# A nanobody against a DUF982 domain-containing protein

The binder covers a mostly helical surface on a DUF982 domain-containing protein from Neorhizobium. This surface mixes hydrophobic, polar and acidic side chains and takes in the loop at the N-terminus of the target chain.

Target sequence: MFDPKRWRRPVVYEDENGLRRKVSSTEQASDILTSSWPVNSGEEFLRAHAIFLEVMSGSRPVAEARAAFLRAAEEADLDISGN

Starting nanobody (VHH): QVQLQESGGGLVQAGGSLRLSCAASEHTDRILIMGWFRQAPGKEREFVAAIIASIDSTYYADSVKGRFTISRDNAKRTQYLQMSSLKPEDTAVYYCAAGPGLSIFRKGDKKAYWGQGTQVTVSS

Here is the predicted structure of the unmutated complex.
């Protein structure tokens, strides 16, 4: 059974096109950074991928994935206010 | 279209070593993570090792830590799995995988690229 490593508190943010997005799991966050992120580089972007892998392997708390996503979003200049 | 090709499998005695290679047919910015999985007969495919290409961070299943090392050579578009202190329990078909994010951990994820597999057999 695949465990997507769900977050107790989802992240809600506004993407680069003004669309509201909701992210509820580490798996979903990884998909977003991979397929619909405004950049494909950056220190926090790369660190988030590493943290997501560590969370999925069980060696890091799930809450750190949520925090890493927020830092990557801030680096990409996305509106994460209210999180 | 990226194609992955494994090589280096074979028959080896317990305690021995093998180096598996996985070459990609072309560069693509859609490959952030590379890794190896294995499947023994009658068992589910299991994770072995992974590397994040841009920062060379490596990750291993507990069953292979200290014995296997994953690495890559970007100029050759090739990743490697160095296997040491091999045990009969390591006998499996080894698959290389590459893709964006966590795609290689999802069965059937079309964003991930998979090789055809190479057999590793460890005799006692």
């Amino acid at each position: 059974m695949f465990d997507p490593k769900r977050w107790r508190r989802p992240v809600v943010y506004e993407d680069e096109n003004g669309l509201r997005r909701k992210v509820s799991s580490t798996e979903q966050a990884s998909d977003i950074l991979t397929s619909s992120w405004p950049v494909n580089s950056g220190e926090e972007f790369l660190r988030a991928h590493a943290i997501f892998l560590e969370v999925m392997s069980g060696s890091r708390p799930v809450a750190e994935a949520r925090a890493a996503f927020l830092r990557a979003a801030e680096e990409a200049d996305l509106d994460i206010s209210g999180n | 279209q990226v194609q992955l090709q494994e090589s280096g499998g074979g028959l080896v005695q317990a305690g021995g070593s093998l180096r598996l290679s996985c070459a990609a047919s072309e560069h693509t910015d859609r490959i952030l993570i590379m890794g190896w999985f294995r499947q023994a007969p009658g068992k589910e495919r299991e994770f072995v090792a992974a590397i994040i290409a841009s920062i060379d961070s490596t990750y291993y299943a507990d069953s292979v830590k200290g014995r296997f090392t994953i690495s890559r050579d970007n100029a050759k578009r090739t990743q490697y799995l160095q296997m040491s202190s091999l045990k009969p329990e390591d006998t499996a078909v080894y698959y290389c995988a590459a893709g964006p994010g966590l795609s290689i951990f999802r069965k059937g994820d079309k964003k991930a690229y998979w090789g055809q597999g190479t057999q590793v057999t460890v005799s006692s």

All structures here are computed, and every statement about binding comes from assessing those modelled interfaces, not from measurement. Residues are numbered sequentially along each chain, without an antibody numbering scheme. Substitutions are always in the binder, and each variant is built on and compared with the running best, initially the starting design.

## The CDR loops

Variant 1. What does Ile52Phe + Lys107Pro, in CDR2 and CDR3, do?

Prediction: The pair is predicted to be neutral. Neither the starting design nor this variant can be placed reliably on the target, so contacts offer no explanation.

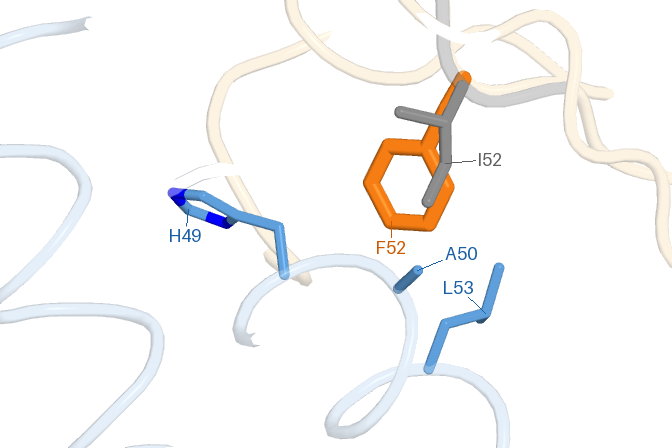
Ile52Phe near target His49, Ala50 and Leu53, with the old side chain in gray, the new one in orange and target residues in blue. Only one of the repeated predictions is pictured each time, with dashes for its possible hydrogen bonds; a bond that most other predictions lack is treated as absent in the text.

Variant 2. How does Ile33Val + Ile55Leu, in CDR1 and CDR2, compare?

Prediction: Predicted affinity is about the same. Both side chains stay aliphatic, and the binder's position stays uncertain.

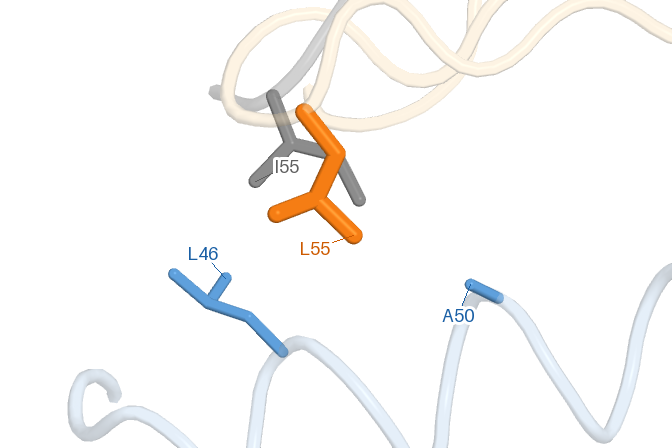
Ile55Leu beside target Leu46 and Ala50.

Variant 3. What follows from Ile52Asn + Pro100Ser, in CDR2 and CDR3?

Prediction: The variant is predicted to bind more weakly. Both positions become more polar, but without a dependable model of the complex, the loss cannot be traced to either.

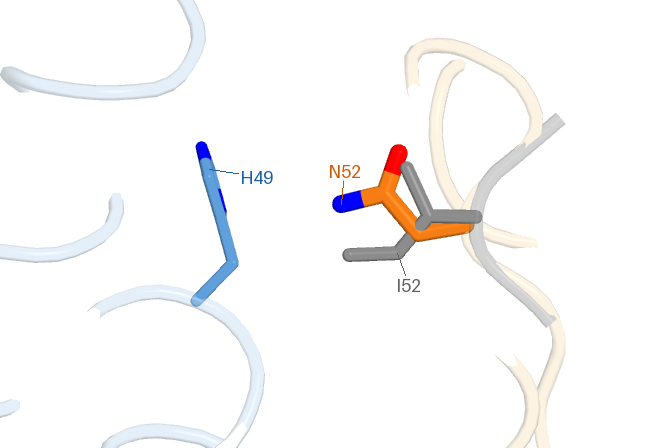
Ile52Asn near target His49, with the old binder laid onto the new pose.

Variant 4. How does Leu102Trp, in CDR3, fare?

Prediction: It is expected to reduce affinity. The indole may be too bulky for this position, although no trustworthy contacts are available to check that idea.

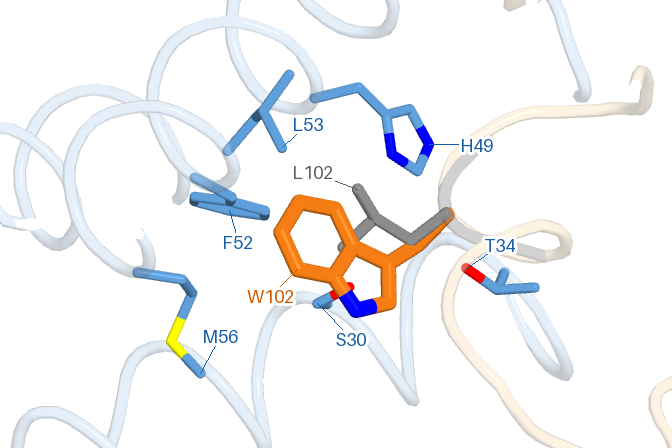
Leu102Trp among target Ser30, His49, Phe52 and Met56, with the old binder overlaid on the new pose.

Variant 5. What is the effect of Pro100Gly?

Prediction: By the model, the variant is about as likely to bind. Glycine frees the backbone that proline restrains, and the binding mode remains unresolved.

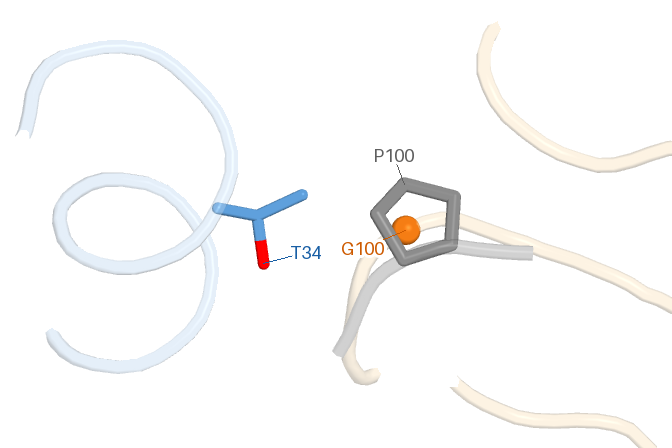
Pro100Gly next to target Thr34.

Variant 6. What happens with Ile33Phe + Leu102Asn?

Prediction: Predicted affinity decreases. CDR1 gains bulk while CDR3 loses a hydrophobic side chain, and the uncertain structures cannot separate the effects. The starting design is still the running best.

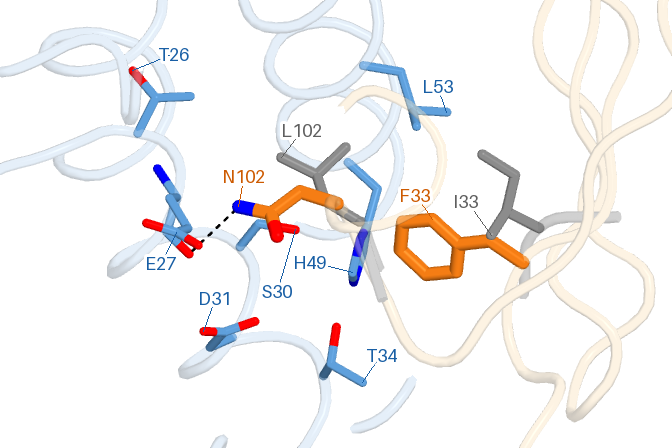
Ile33Phe + Leu102Asn with target Thr26, Ser30, His49 and Leu53.

## CDR3 and its neighbouring loops

Variant 7. What does Lys107Pro do alone?

Prediction: This variant is predicted to bind more tightly and becomes the running best. The binder now has a well-defined placement, with Pro107 against target Phe2. Proline's ring suits an aromatic partner and may also steady CDR3. The same substitution brings no gain in variant 1, which suggests that Ile52Phe offsets it in that background.

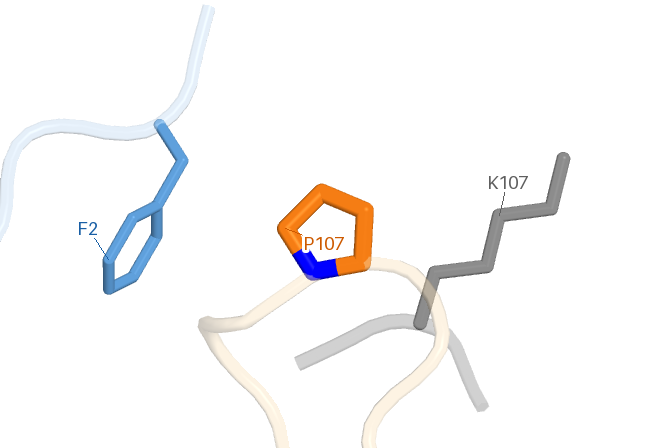
Lys107Pro beside target Phe2.

Variant 8. With Pro107 in the binder, how does Ile33Val fare?

Prediction: It is predicted to be deleterious. Binder Ile33 rests against target Leu53, and with the shorter valine the complex is no longer modelled reliably. That hydrophobic contact may matter in this background.

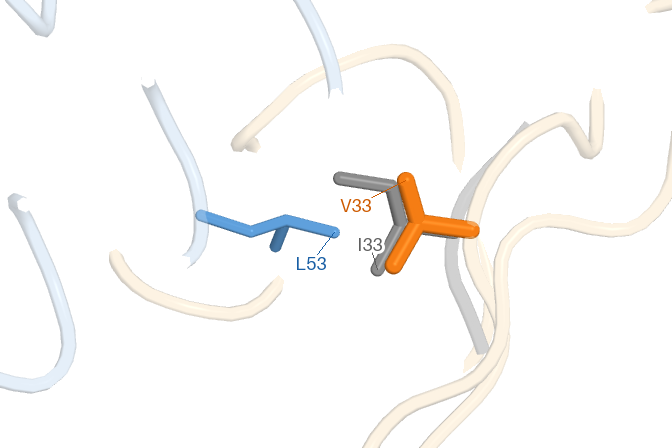
Ile33Val near target Leu53.

Variant 9. What comes of Ile55Val + Pro107Val?

Prediction: The variant is less likely to bind, by the model. Beforehand, binder Ile55 grazes target Leu46 and binder Pro107 meets target Phe2; afterwards, the placement is uncertain. Losing the proline is a plausible cause, though the substitutions are not separated.

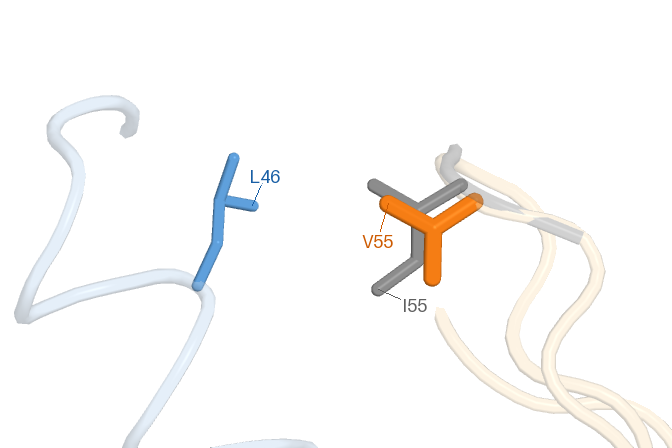
Ile55Val near target Leu46.

## CDR1, CDR2 and the helical face

Variant 10. How does Ser54Ala + Ile55Leu, in CDR2, change things?

Prediction: The pair is expected to enhance affinity and is carried forward. The old residues only brush target Leu46, whereas Ala54 and Leu55 both settle against it, even as binder Ile33 eases away from target Leu53. Removing a hydroxyl and moving a side-chain branch probably improves the nonpolar fit, but neither can take sole credit.

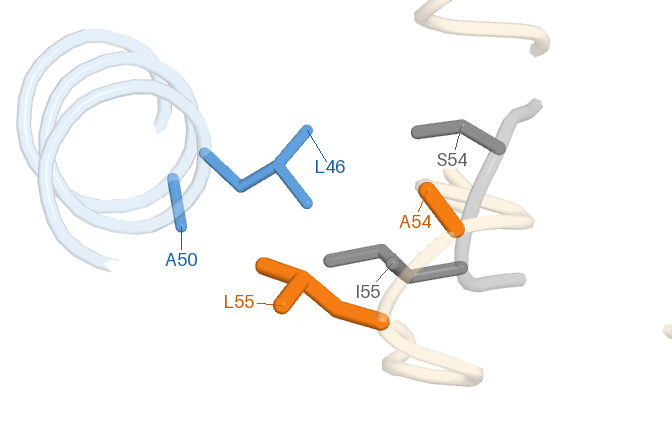
Ser54Ala + Ile55Leu with target Leu46 and Ala50.

Variant 11. What does Ile33Val do alongside this CDR2?

Prediction: Predicted affinity decreases sharply. Val33 actually meets target Leu53 more fully than Ile33 does, and binder Leu102 also reaches it. However, binder Phe47, Ala50 and Leu102 lose their respective contacts with target Ser57, Leu53 and Thr26. The cost seems to come from a shift across the wider interface.

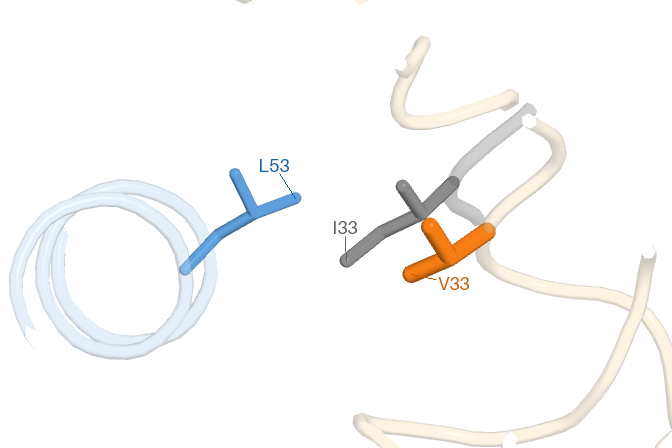
Ile33Val with target Leu53.

Variant 12. What about Thr28Asn, in CDR1?

Prediction: It is predicted to be neutral and is not kept. Neither polar side chain makes a lasting contact with the target, which probably explains the indifference.

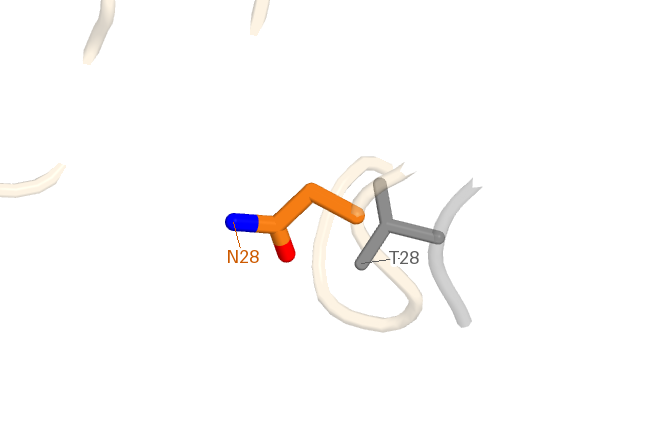
Thr28Asn, with no target residue close enough to be drawn.

## The helical face and the N-terminal loop

Variant 13. What results from Ile52Phe + Arg106Tyr, in CDR2 and CDR3?

Prediction: The variant is predicted to bind far more tightly and becomes the running best. Binder Ile52 covers target Ala50 and Leu53, and the broader phenyl ring extends that coverage to target Leu46 and His49. Binder Ile33 and Leu102 gain contact with target Leu53, while binder Ala50 loses it and binder Ala54 leaves target Leu46.

Binder Arg106 lies against target Phe2 and Glu27 and forms salt bridges with target Glu27 and Asp31. Tyrosine gives up the bridges but keeps the packing, adds target Pro4, and hydrogen-bonds to the backbone of target Asp3. Together, the new contacts appear to outweigh the lost charge pairing, though each substitution's share is unknown.

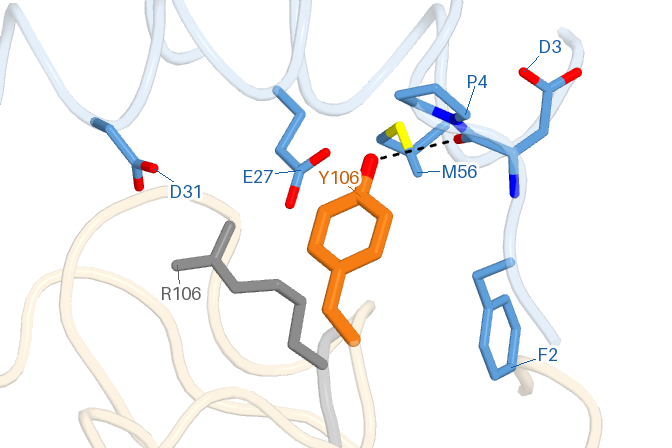
Arg106Tyr among target Phe2, Asp3, Pro4, Glu27 and Asp31.

Variant 14. How does Ile33Val + Ala53Leu, in CDR1 and CDR2, compare?

Prediction: Predicted affinity increases, and both substitutions join the running best. Binder residue 33 touches target Leu53 before and after, while binder residue 53 has no persistent target contact in either form. The contacts do not explain the gain. Since Ile33Val alone is predicted to be deleterious in earlier backgrounds, valine cannot be called generally preferable.

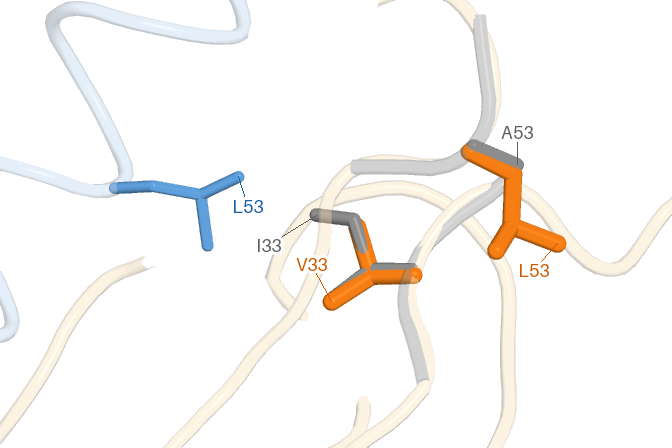
Ile33Val + Ala53Leu, shown with target Leu53.

Variant 15. What is the effect of Tyr106His?

Prediction: Expected affinity is roughly unchanged, and Tyr106 stays. Histidine keeps the contact with target Phe2 but loses those with target Asp3, Pro4 and Glu27, including the hydrogen bond. Binder Asp109 also comes near the like-charged target Glu27. This tolerance suggests that tyrosine's extra contacts are dispensable.

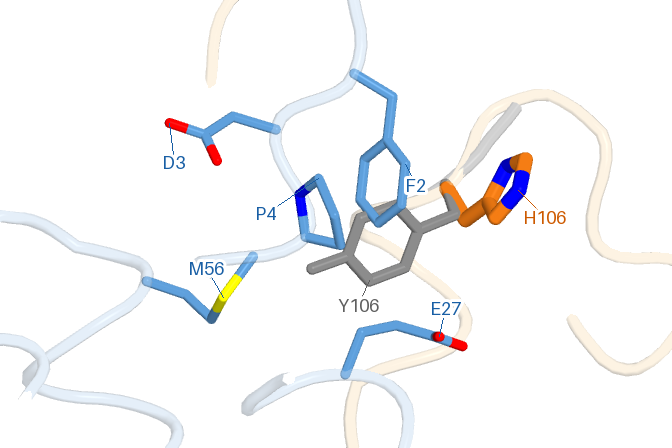
Tyr106His with target Phe2, Asp3, Pro4 and Glu27.

## Around target Leu53

Variant 16. What does Phe52Asn + Tyr59Val, in CDR2, do?

Prediction: The pair is expected to reduce affinity greatly. Asn52 only skims target His49, Ala50 and Leu53 and misses target Leu46, all of which the phenyl ring covers. Val59 keeps tyrosine's contacts with target Leu53 and Glu54 and adds target Ser57. Elsewhere, binder Leu32 and Ala50 gain packing, but binder Tyr106 loses its hydrogen bond. The missing ring at position 52 is the likelier cause, though it is not isolated.

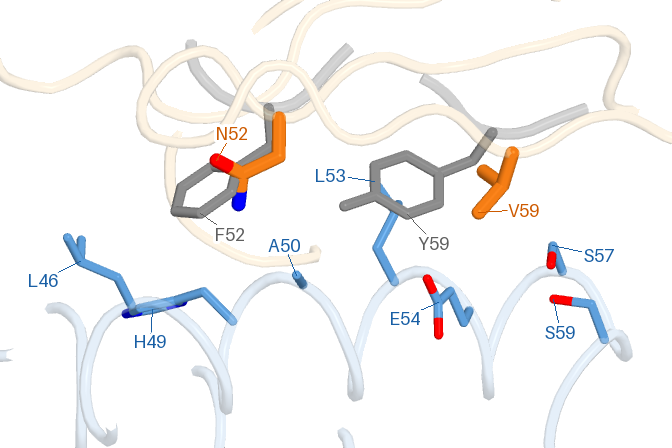
Phe52Asn + Tyr59Val with target Leu46, His49, Ala50, Leu53, Glu54 and Ser57.

Variant 17. How does Leu102Asp fare?

Prediction: It is predicted to be strongly deleterious. Binder Leu102 nestles among target Thr26, Ser30, Phe52, Leu53 and Met56, with a backbone hydrogen bond to that serine. With aspartate, the binder sits differently: Asp102 contacts target Arg47 and Ile51 and forms a salt bridge with target Arg60, but lies near the negative target Glu54. The original, largely nonpolar site probably cannot repay the cost of burying a charge.

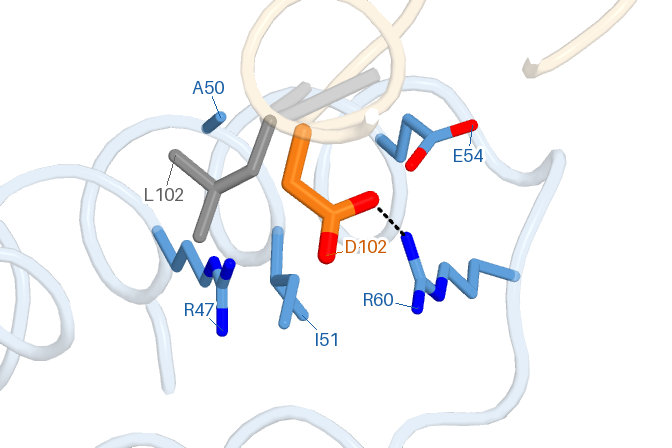
Leu102Asp near target Arg47, Ile51, Glu54 and Arg60, with the old binder laid onto the new pose.

Variant 18. What follows from Leu32Asp + Phe52Tyr, in CDR1 and CDR2?

Prediction: The variant is much less likely to bind, by the model. Binder Leu32 lightly touches target Thr34 and His49, and aspartate retains only the former. Tyr52 keeps target His49 and Ala50 but loses target Leu46 and Leu53. CDR3 loosens too: binder Pro100 leaves target Thr34, binder Leu102 leaves target Thr26, and binder Tyr106 loses its hydrogen bond. The new hydroxyl, the new charge or both could be responsible.

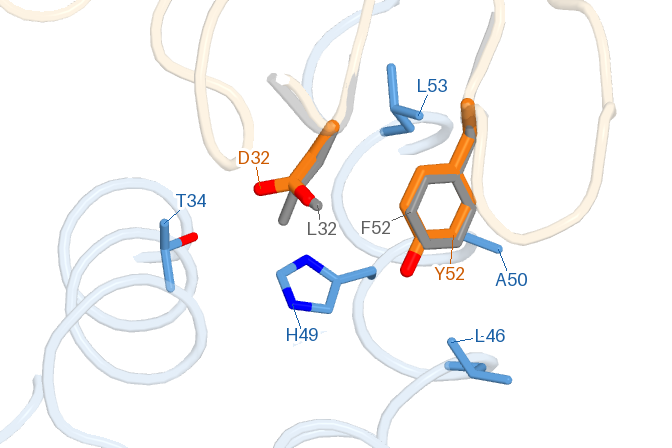
Leu32Asp + Phe52Tyr with target Thr34, Leu46, His49, Ala50 and Leu53.

Variant 19. What happens with Phe52Glu?

Prediction: The variant is predicted to bind far more weakly. The ring that spans target Leu46, His49, Ala50 and Leu53 is gone, and the binder has no dependable placement. A carboxylate, which favors water, is probably a poor match for this mostly hydrophobic patch.

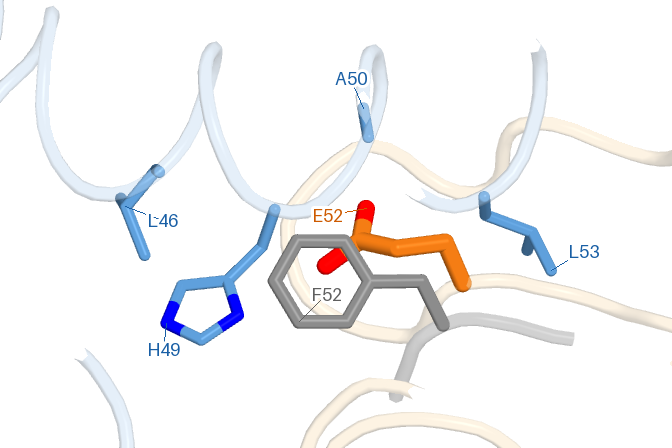
Phe52Glu near target Leu46, His49, Ala50 and Leu53.

## The whole interface

The overall best is variant 14, which carries Ile33Val + Ile52Phe + Ala53Leu + Ser54Ala + Ile55Leu + Arg106Tyr + Lys107Pro. It is predicted to bind far more tightly than the starting design, through a confidently modelled interface.

Final sequence: QVQLQESGGGLVQAGGSLRLSCAASEHTDRILVMGWFRQAPGKEREFVAAIFLALDSTYYADSVKGRFTISRDNAKRTQYLQMSSLKPEDTAVYYCAAGPGLSIFYPGDKKAYWGQGTQVTVSS

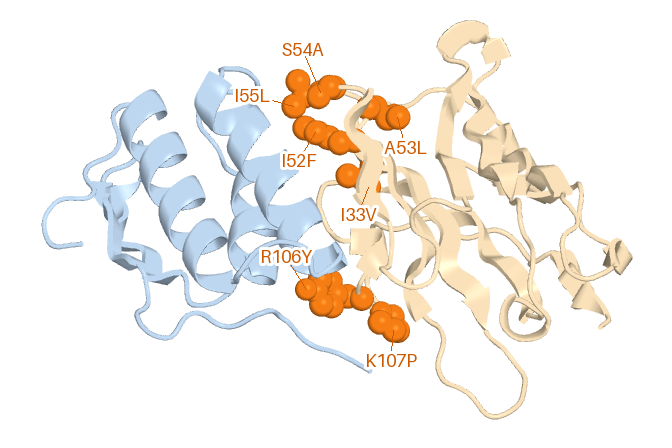
The whole final complex, with the target in pale blue, the binder in pale orange and side chains that differ from the start as orange spheres.

The predictions chiefly favor hydrophobic coverage of the helical face around target Leu53. Binder position 52 does best with phenylalanine once the surrounding loops suit it, and position 102 with leucine. An acidic residue at either is predicted to be very costly. Tryptophan at 102 is also disfavored, as is every combination tried with asparagine at either site or tyrosine at 52. Around this core, binder Leu55 offers an aliphatic partner to target Leu46, while binder Tyr59 and Phe105 add aromatic contact with target Leu53.

At the target's N-terminal loop, the predictions favor proline at binder position 107 and accept either tyrosine or histidine at 106 against target Phe2. They give little reason to protect a salt bridge at the expense of packing. Finally, they argue against assuming that a conservative substitution is safe: binder position 33 holds an aliphatic side chain in every running best, but whether valine serves there depends on the rest of the design.